The surface this nanobody covers on its target, a bacterial HTH ArsR-type domain protein, has three parts: the end of a helix with the loop that follows it, a neighboring pair of strands, and a helical stretch running toward the C-terminus.

Target sequence: MEQQALQFKALGDLTRLRLAALLAVNGETCVCHLARALGEPDYKISRHLTVLRSAGLVEARRQGTWMHYRLSSAQSDFDQRLREFLREALEGLPVVREDLERMLAKCCEVK

Starting nanobody: QVQLQESGGGLVQPGGSLRLSCAASGSISSFNRMGWYRQTPGNQRELVATILSSGLTLYADSLKGRFTISRENAENTVYLQMNSLKPEDTAIYYCKYQELTSDGYAYEYWGQGTQVTVSS

Here is the predicted structure of the unmutated complex.
């Protein structure tokens, strides 16, 4: 139960909940696109993503010059249900829909 | 592996209508979204409309009310109804398919593009 409590504490922030929802809906995304979605500076988004990563909710990898983040792979039924909840329950909320619109407005890369 | 077949483009007069279609085939994921982007020479592809696996639709603000995206799930086909067409809508329209893997990665596929030309 300790890791689940840490994950809920990490999600108990508006910015981090929005980031988690975007990753659940969109999959692996670079920090620059996440920052554009929320209208915030890259460094601020990176700080929030570090909190999510420390809670085991996201993983990071470098791809070229950019850090990319994704929801970590599900290791349990709890993990799977949490990821489904983040996608299915949150994607319809106005704030998340607006975040998605900003993120998707222009296709920055083909690869 | 996903293949996309676009159709419905062409030449139309200002004020006219066109309906684009895009059929996806191959290994279709249940967690996917489909949409339309358009591109003019010298510019990036820009969002026109997308429809999520849940049925939620997103549109570019400037196109709301004139364009409608819809989806036929049984045939993995997405449609773009374009009404009140203007010369500035002239572009190559690309179908996009994106799927989300169980381990959190995203993969995207693009159609070949279909030309829409709006002129008298």
């Amino acid at each position: 139960m300790e890791q689940q409590a840490l994950q809920f504490k990490a999600l108990g922030d508006l910015t981090r909940l929005r980031l988690a929802a975007l990753l659940a809906v969109n999959g692996e995304t670079c920090v620059c696109h996440l920052a554009r979605a929320l209208g915030e500076p890259d460094y601020k988004i990176s700080r929030h993503l570090t909190v999510l990563r420390s809670a085991g909710l996201v993983e990071a990898r470098r791809q070229g010059t950019w850090m990319h983040y994704r929801l970590s792979s599900a290791q349990s039924d709890f993990d799977q249900r949490l990821r489904e909840f983040l996608r299915e329950a949150l994607e319809g909320l106005p704030v998340v829909r607006e975040d998605l619109e900003r993120m998707l407005a222009k296709c920055c890369e083909v690869k | 592996q996903v293949q996309l077949q676009e159709s419905g483009g062409g030449l139309v007069q200002p004020g006219g209508s066109l309906r684009l279609s895009c059929a996806a085939s191959g290994s279709i994921s249940s967690f996917n979204r489909m949409g339309w982007y358009r591109q003019t020479p010298g510019n990036q592809r820009e969002l026109v409309a997308t429809i999520l696996s849940s049925g939620l639709t997103l549109y570019a603000d400037s196109l709301k009310g004139r364009f409608t995206i819809s989806r036929e799930n049984a045939e993995n086909t997405v449609y773009l109804q374009m009404n009140s067409l203007k010369p500035e809508d002239t572009a190559i329209y690309y179908c996009k398919y994106q799927e989300l893997t169980s381990d959190g990665y995203a993969y995207e596929y693009w159609g070949q593009g279909t030309q829409v030309t709006v002129s008298s």

Every structure and outcome here is computed, and none has been checked by experiment. Residues are numbered sequentially along each chain, not by an antibody scheme. In each round, a script mutates the working design, the best so far, which is replaced only when a variant is predicted to improve on it.

## Round 1: S54Q

Ser54, in the binder's CDR2, hydrogen-bonds to the target's Glu91. Relative to the starting design, S54Q greatly weakens the predicted association. The variant has no reliable pose from which to read contacts. Glutamine can also donate a hydrogen bond, but it may be too long for a spacing that suits serine.

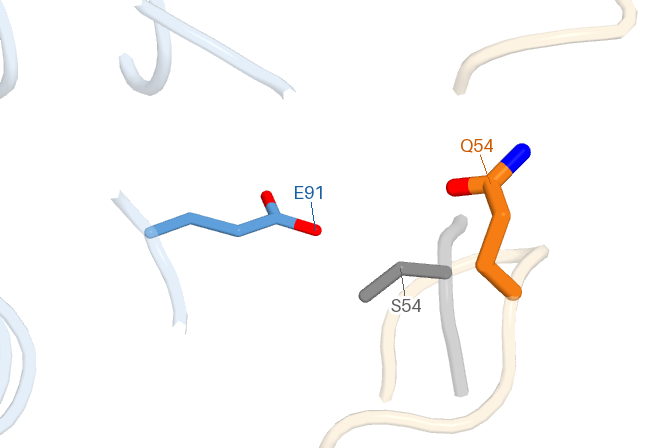
S54Q laid onto the earlier pose by the target's Glu91, with the old side chain gray, the new one orange and target residues blue. Throughout, dashed lines are the polar contacts of just the one model drawn; the text counts only contacts that most of the models share.

## Round 2: Y105H

The binder's Tyr105, in CDR3, lies against the target's Glu28, Arg61 and Arg70 and hydrogen-bonds to Arg70. With Y105H, predicted binding suffers badly, and no convincing complex emerges. Histidine's smaller ring probably cannot match tyrosine's broad face and far-reaching hydroxyl.

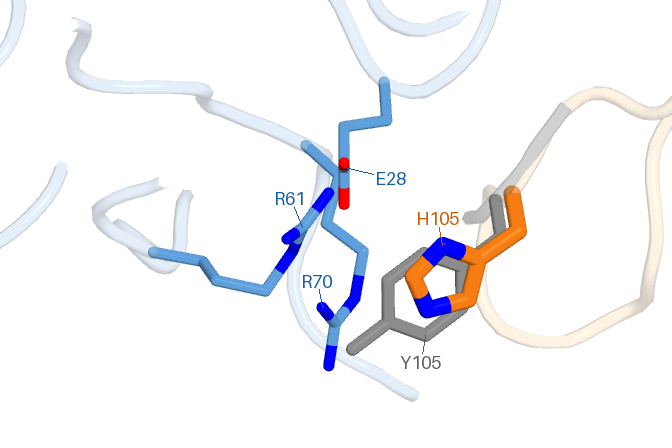
Y105H with the target's Glu28, Arg61 and Arg70.

## Round 3: R33Q

Arg33, in CDR1, hydrogen-bonds to the target's Asn26 and rests against its Leu104. What R33Q does to predicted binding is strengthen it greatly, and the variant becomes the working design.

Gln33 only grazes the target's Val25, Asn26 and Leu104, so contacts alone don't explain the gain. Perhaps a bulky, charged arginine is costly to bury beside these uncharged residues.

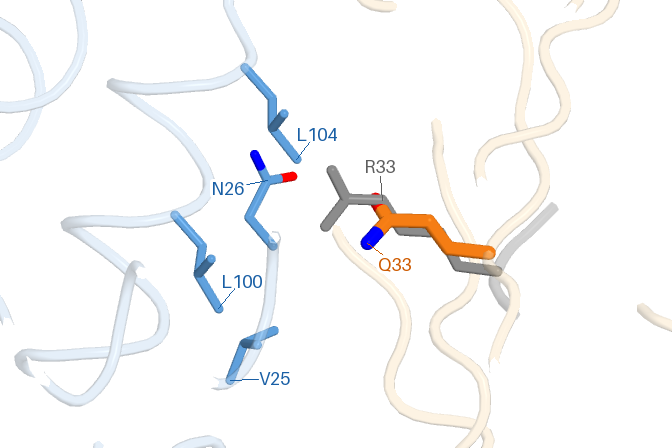
R33Q with the target's Val25, Asn26, Leu100 and Leu104.

## Round 4: L52Y + L58T + Y105S

The binder's Leu52 sits against the target's Val25, and its Leu58 against the target's Arg97, Leu100 and Glu101. Tyr105 spans the Glu28, Arg61 and Arg70 patch. According to the prediction, L52Y + L58T + Y105S makes the binder far worse at holding the target.

The pose becomes uncertain. Tyrosine may crowd Val25, while threonine and serine give up packing surface, but the three effects can't be separated.

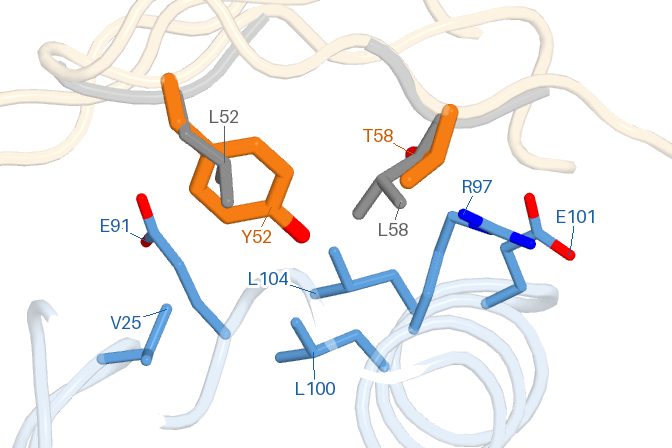
L52Y and L58T laid onto the earlier pose, near the target's Val25, Arg97, Leu100 and Glu101.

## Round 5: L56H

In CDR2, Leu56 nestles against the target's Glu91 and Arg97. The binder bearing L56H is predicted to stick much less well than the working design, and it finds no dependable pose. Charged residues have nonpolar stems, and leucine likely fits against these better than a flat, polar ring does.

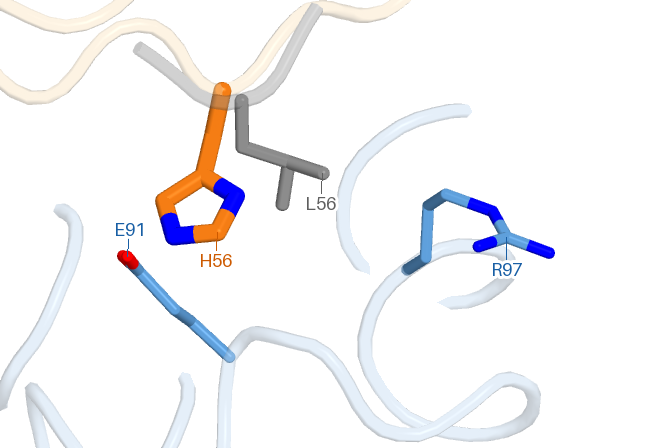
L56H laid onto the earlier pose, by the target's Glu91 and Arg97.

## Round 6: A106N

The binder's Ala106, in CDR3, touches the target's Gly27. Relative to the working design, A106N leaves the predicted association about the same, so alanine stays.

Asn106 hydrogen-bonds to the backbone of the target's Asn26 and Glu28. These bonds may only repay the cost of taking the polar groups out of water.

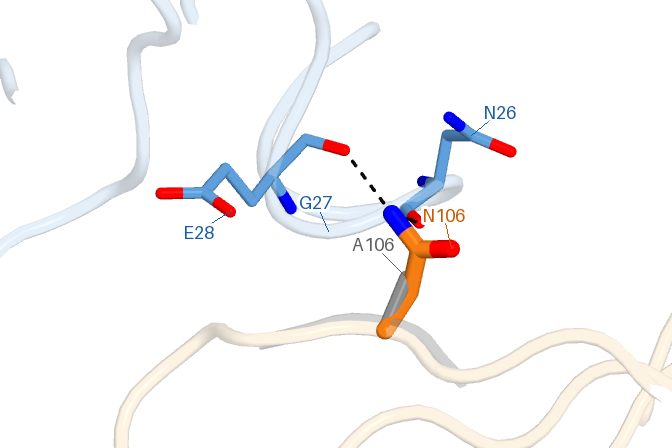
A106N with the target's Asn26, Gly27 and Glu28.

## Round 7: Q98L + Y105E

Gln98, in CDR3, hydrogen-bonds to both the side chain and backbone of the target's Asn26, while Tyr105 lies over Glu28, Arg61 and Arg70. With Q98L + Y105E, modelled binding falls sharply.

No trustworthy pose remains. Leucine's side chain cannot hydrogen-bond. Glutamate might seem a match for the target's arginines, but it lacks the ring and brings a negative charge near Glu28. Either change could be responsible.

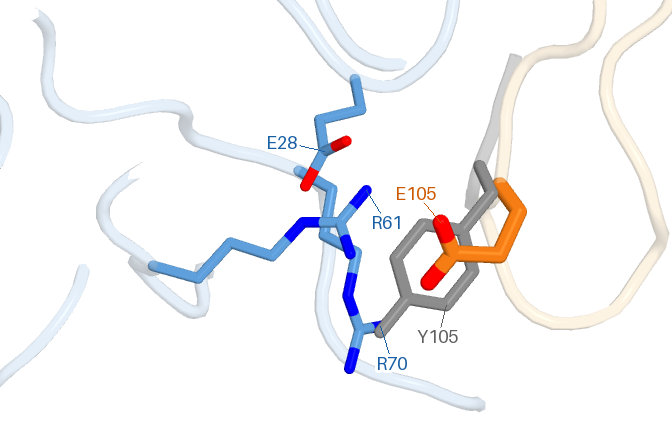
Y105E laid onto the earlier pose, by the target's Glu28, Arg61 and Arg70.

## Round 8: L56K

This round returns to the binder's Leu56 and its packing with the target's Glu91 and Arg97. L56K is predicted to weaken binding severely, leaving the complex poorly defined. Lysine could in principle pair with Glu91, but Arg97 is close too. As with histidine, the loss of a branched, nonpolar shape may be what counts.

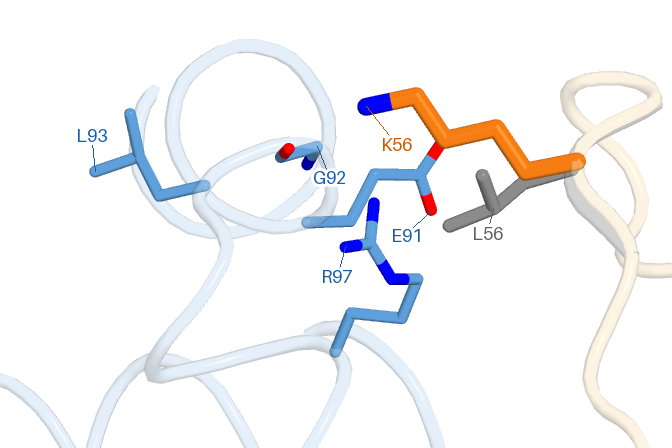
L56K laid onto the earlier pose, near the target's Glu91, Gly92, Leu93 and Arg97.

## Round 9: T50D + S54P

In CDR2, Thr50 just brushes the target's Leu104, and Ser54 hydrogen-bonds to its Glu91. According to the prediction, T50D + S54P makes the binder much worse at holding on.

The variant cannot be placed reliably. Aspartate would put a charge beside a leucine, and proline removes the serine hydroxyl and restricts the backbone. Either could do the damage.

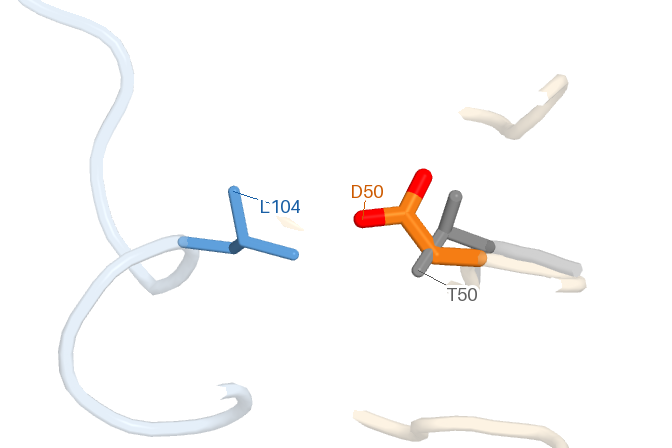
T50D laid onto the earlier pose, beside the target's Leu104.

## Round 10: G104I

The binder's Gly104, in CDR3, makes a backbone-to-backbone hydrogen bond with the target's Glu28. The binder bearing G104I is expected to stick far less well than the working design.

Ile104 leans on the target's Arg61, but the backbone bond is gone. The binder's Tyr105 also loses its hold on Arg70, and its Ala106 leaves Gly27. A side chain that branches so close to the backbone probably distorts the loop.

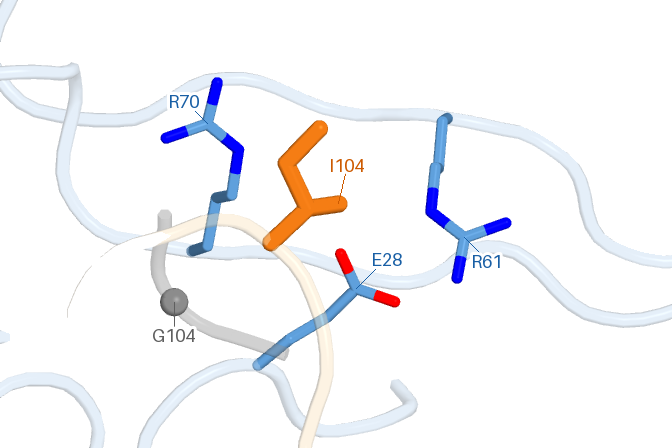
G104I by the target's Glu28, Arg61 and Arg70, with the old binder laid onto the new pose.

## Round 11: T50F + D103T + G104P

The binder's Thr50 skims the target's Leu104, Asp103 hydrogen-bonds through its backbone to Arg70, and Gly104 pairs with the Glu28 backbone. Relative to the working design, T50F + D103T + G104P greatly weakens the computed association.

Phe50 packs against the target's Leu104, Pro104 meets Arg61, and the binder's Leu100 reaches Asn26. However, Thr103 has no lasting contact, the Glu28 bond disappears, Tyr105 slips off Glu28 and Arg61, and Leu58 leaves the target's Leu100. Proline, which lacks a backbone NH, is a plausible culprit, though it isn't tested alone.

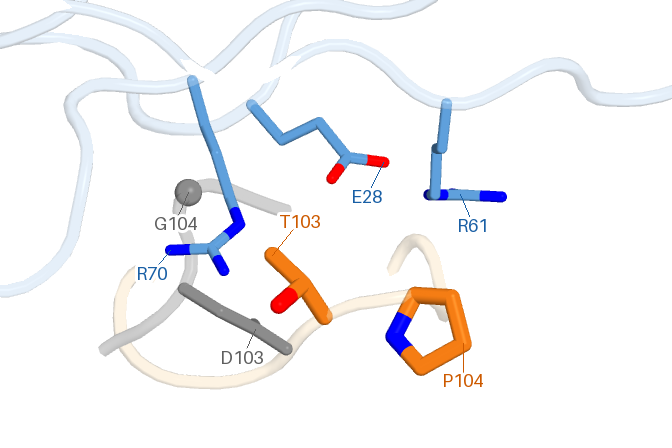
G104P and D103T by the target's Glu28, Arg61 and Arg70, with the old binder laid onto the new pose.

## Round 12: F31R + G104N

Phe31, in CDR1, rests against the target's Arg87, and Gly104 holds the Glu28 backbone. With F31R + G104N, predicted binding improves, and both mutations enter the working design.

Asn104 keeps the Glu28 bond, packs against the target's Leu71 and hydrogen-bonds to its backbone. The binder's Asp103 gains a bond to Ser73, and its Leu100 settles against Asn26 and Gly27. Arg31 sits near the like charge of Arg87, so asparagine looks the likelier source of the gain. It may suit the loop because it tolerates many of the backbone shapes glycine does.

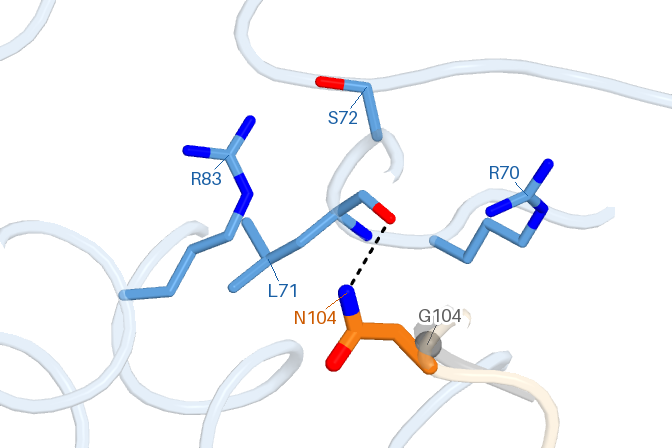
G104N with the target's Arg70, Leu71, Ser72 and Arg83.

## Round 13: I28L + Q98R + L100I

The binder's Ile28, in CDR1, has no persistent target contact. In CDR3, Gln98 hydrogen-bonds to the target's Asn26, and Leu100 lies against Asn26 and Gly27. What I28L + Q98R + L100I does to predicted binding is strengthen it, and all three are carried forward.

Arg98 keeps the bonds to Asn26, packs against it and reaches the Glu28 backbone as well. Leu28 stays out of contact, Ile100 touches what leucine did, and Ala106 loosens from Gly27. Arginine's long reach to backbone oxygens is a plausible explanation, although no variant isolates it.

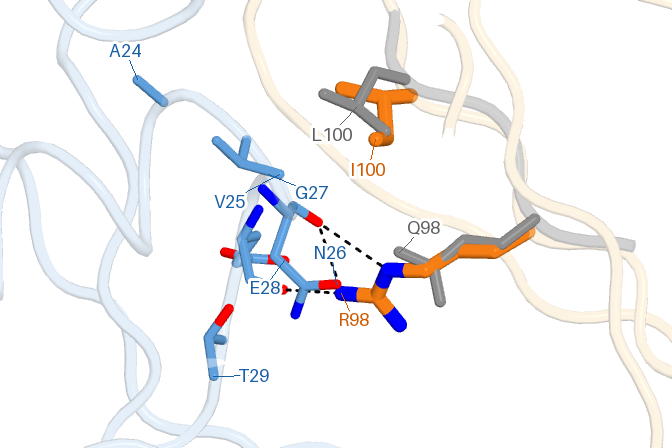
Q98R and L100I along the target's Ala24 to Thr29.

## Round 14: E99A

The binder's Glu99, in CDR3, makes no sustained contact with the target. According to the prediction, E99A leaves the binder no better or worse at holding on, and glutamate stays. Ala99 makes no steady contact either, suggesting that this side chain contributes little to the interface.

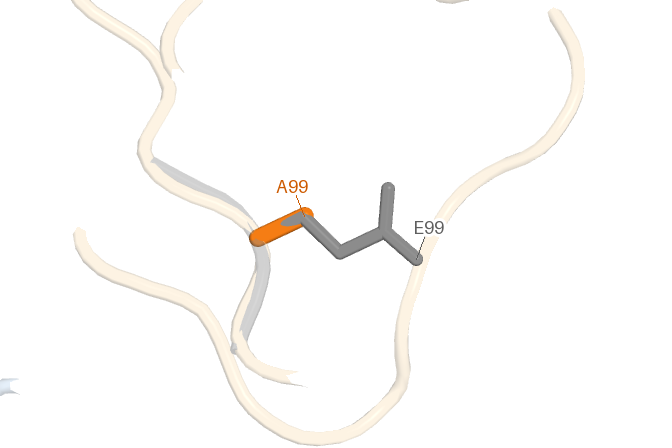
E99A, with no target residue close enough to be drawn.

## Round 15: L56R + R98L

The binder's Leu56 packs with the target's Glu91 and Arg97, while Arg98 bonds to Asn26 and the Glu28 backbone. The binder bearing L56R + R98L is predicted to stick far worse than the working design.

There is no credible pose. Both changes echo earlier losses, a polar residue at 56 and a leucine at 98, and both may contribute.

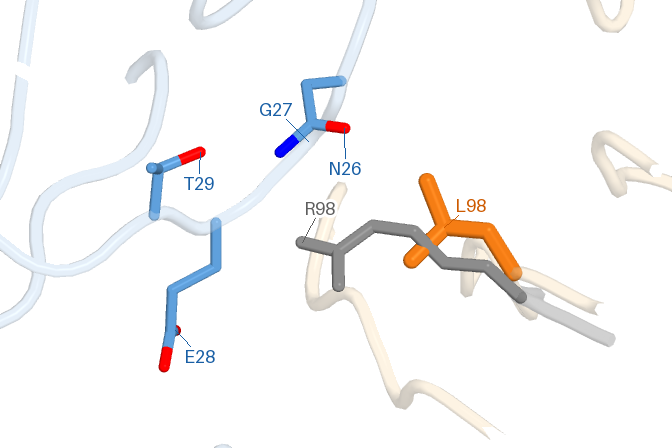
R98L with the target's Asn26, Gly27, Glu28 and Thr29.

## Round 16: R31L + R98K

In the working design, Arg31 hydrogen-bonds to the backbone of the target's Ala24 and lies near Arg87. Arg98 grips Asn26 and the Glu28 backbone. R31L + R98K does not appreciably alter the predicted association, and neither is kept.

Leu31 packs against Arg87. Lys98 retains the Asn26 contacts but not the Glu28 bond, while Asn104 adds contacts with the target's Gly27, Arg70 and Leu23 backbone. Losses and gains may cancel, and lysine appears able to do much of arginine's job.

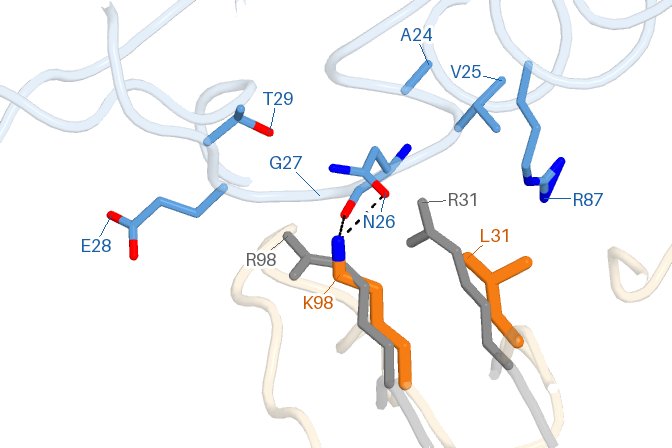
R98K and R31L with the target's Ala24 to Thr29 and Arg87.

## Round 17: L52D + I100F

The binder's Leu52 covers the target's Val25, and its Ile100 lies against Asn26 and Gly27. With L52D + I100F, predicted binding suffers heavily.

No clear pose is found. Aspartate is a poor partner for valine, and phenylalanine may be too large for a spot that accepts leucine or isoleucine. The pair doesn't reveal which matters more.

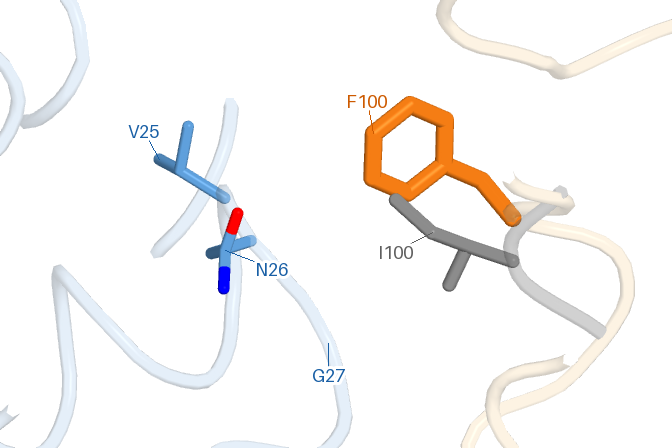
I100F with the target's Val25, Asn26 and Gly27.

## Round 18: N104G + A106K

The binder's Asn104 engages the target's Glu28 backbone and Leu71, while Ala106 only grazes Asn26, Gly27 and Glu28. N104G + A106K is predicted to weaken binding by a wide margin.

Gly104 keeps the Glu28 bond but gives up Leu71. Lys106 bonds to the Glu28 backbone, while Arg98 loses its packing and backbone bond with Asn26, and Arg31 lets go of Ala24. Glycine served in earlier designs, so lysine crowding Arg98 may add to the cost of losing asparagine.

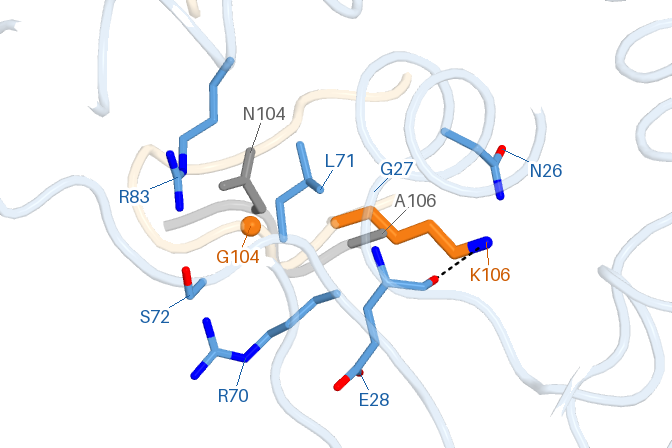
N104G and A106K near the target's Asn26, Gly27, Glu28, Arg70 and Leu71.

## Round 19: T57I + L58I

In CDR2, Thr57 hydrogen-bonds through its backbone to the target's Arg97, and Leu58 lies against the target's Arg97, Leu100 and Glu101. According to the prediction, T57I + L58I makes the binder about equally good at holding the target, and the working design stands.

Ile57 is left just skimming Arg97, Ile58 packs only against Glu101, and the binder's Ala106 gains contact with Glu28. The contacts don't readily explain why these losses cost so little.

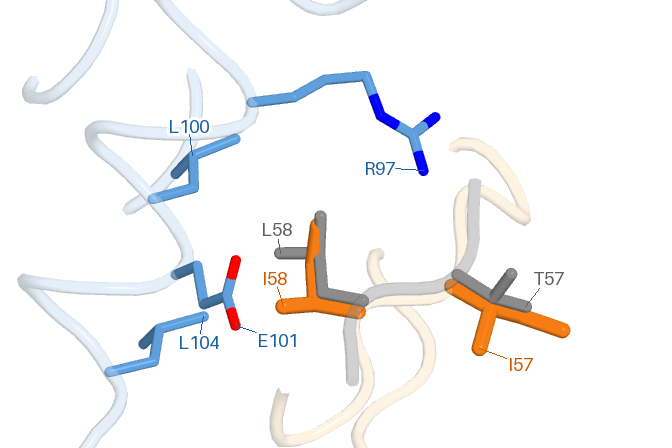
L58I and T57I with the target's Arg97, Leu100, Glu101 and Leu104.

## What the target asks of a binder

The best design overall comes from round 13 and carries I28L + F31R + R33Q + Q98R + L100I + G104N. It has a confidently modelled interface and is predicted to bind far better than the starting nanobody.

Final nanobody: QVQLQESGGGLVQPGGSLRLSCAASGSLSSRNQMGWYRQTPGNQRELVATILSSGLTLYADSLKGRFTISRENAENTVYLQMNSLKPEDTAIYYCKYREITSDNYAYEYWGQGTQVTVSS

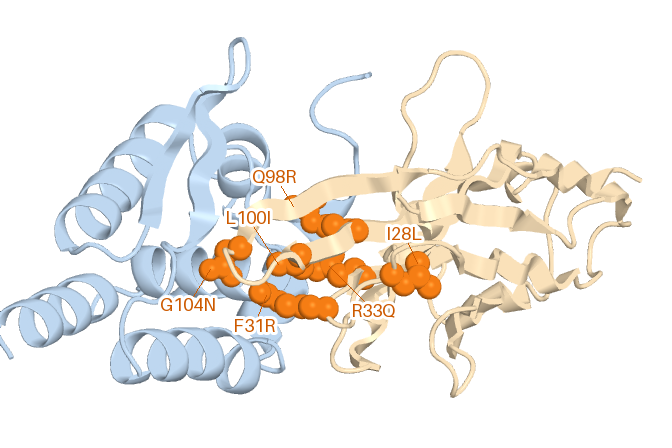
The final complex, with the target pale blue, the binder pale orange and the side chains that differ from the start as orange spheres.

Around the target's Val25 to Glu28, the predictions favor hydrogen bonding, much of it to backbone. Binder position 98 suits a long donor such as arginine or lysine, and position 100 a leucine or isoleucine. At 33, the switch from arginine to glutamine is the one gain traceable to a single mutation, and in the final model Gln33 bonds to the Val25 backbone.

By the target's strands, they favor tyrosine at binder position 105, against Arg61 and Arg70, and asparagine at 104, which keeps the Glu28 backbone bond while reaching Leu71.

From CDR2, they favor a small serine at 54 for the target's Glu91, leucine at 52 for Val25, leucine at 56 for Glu91 and Arg97, and leucine or perhaps isoleucine at 58. The binder's framework completes the modelled interface: Tyr37 and Leu47 meet the target's Leu104 and Ala105, Lys64 forms a salt bridge with Glu101, and Trp110 rests on Cys107.

The predictions argue against polar or charged residues at 56, a longer side chain at 54, giving up the tyrosine at 105, and isoleucine at 104. Leucine at 98 and proline at 104 also look unfavorable, though each appears only alongside other mutations. Positions 31 and 99 seem more forgiving. Throughout, a new contact is no guarantee of better predicted binding, particularly when it comes at the expense of the existing bonds to the target's Asn26 and Glu28.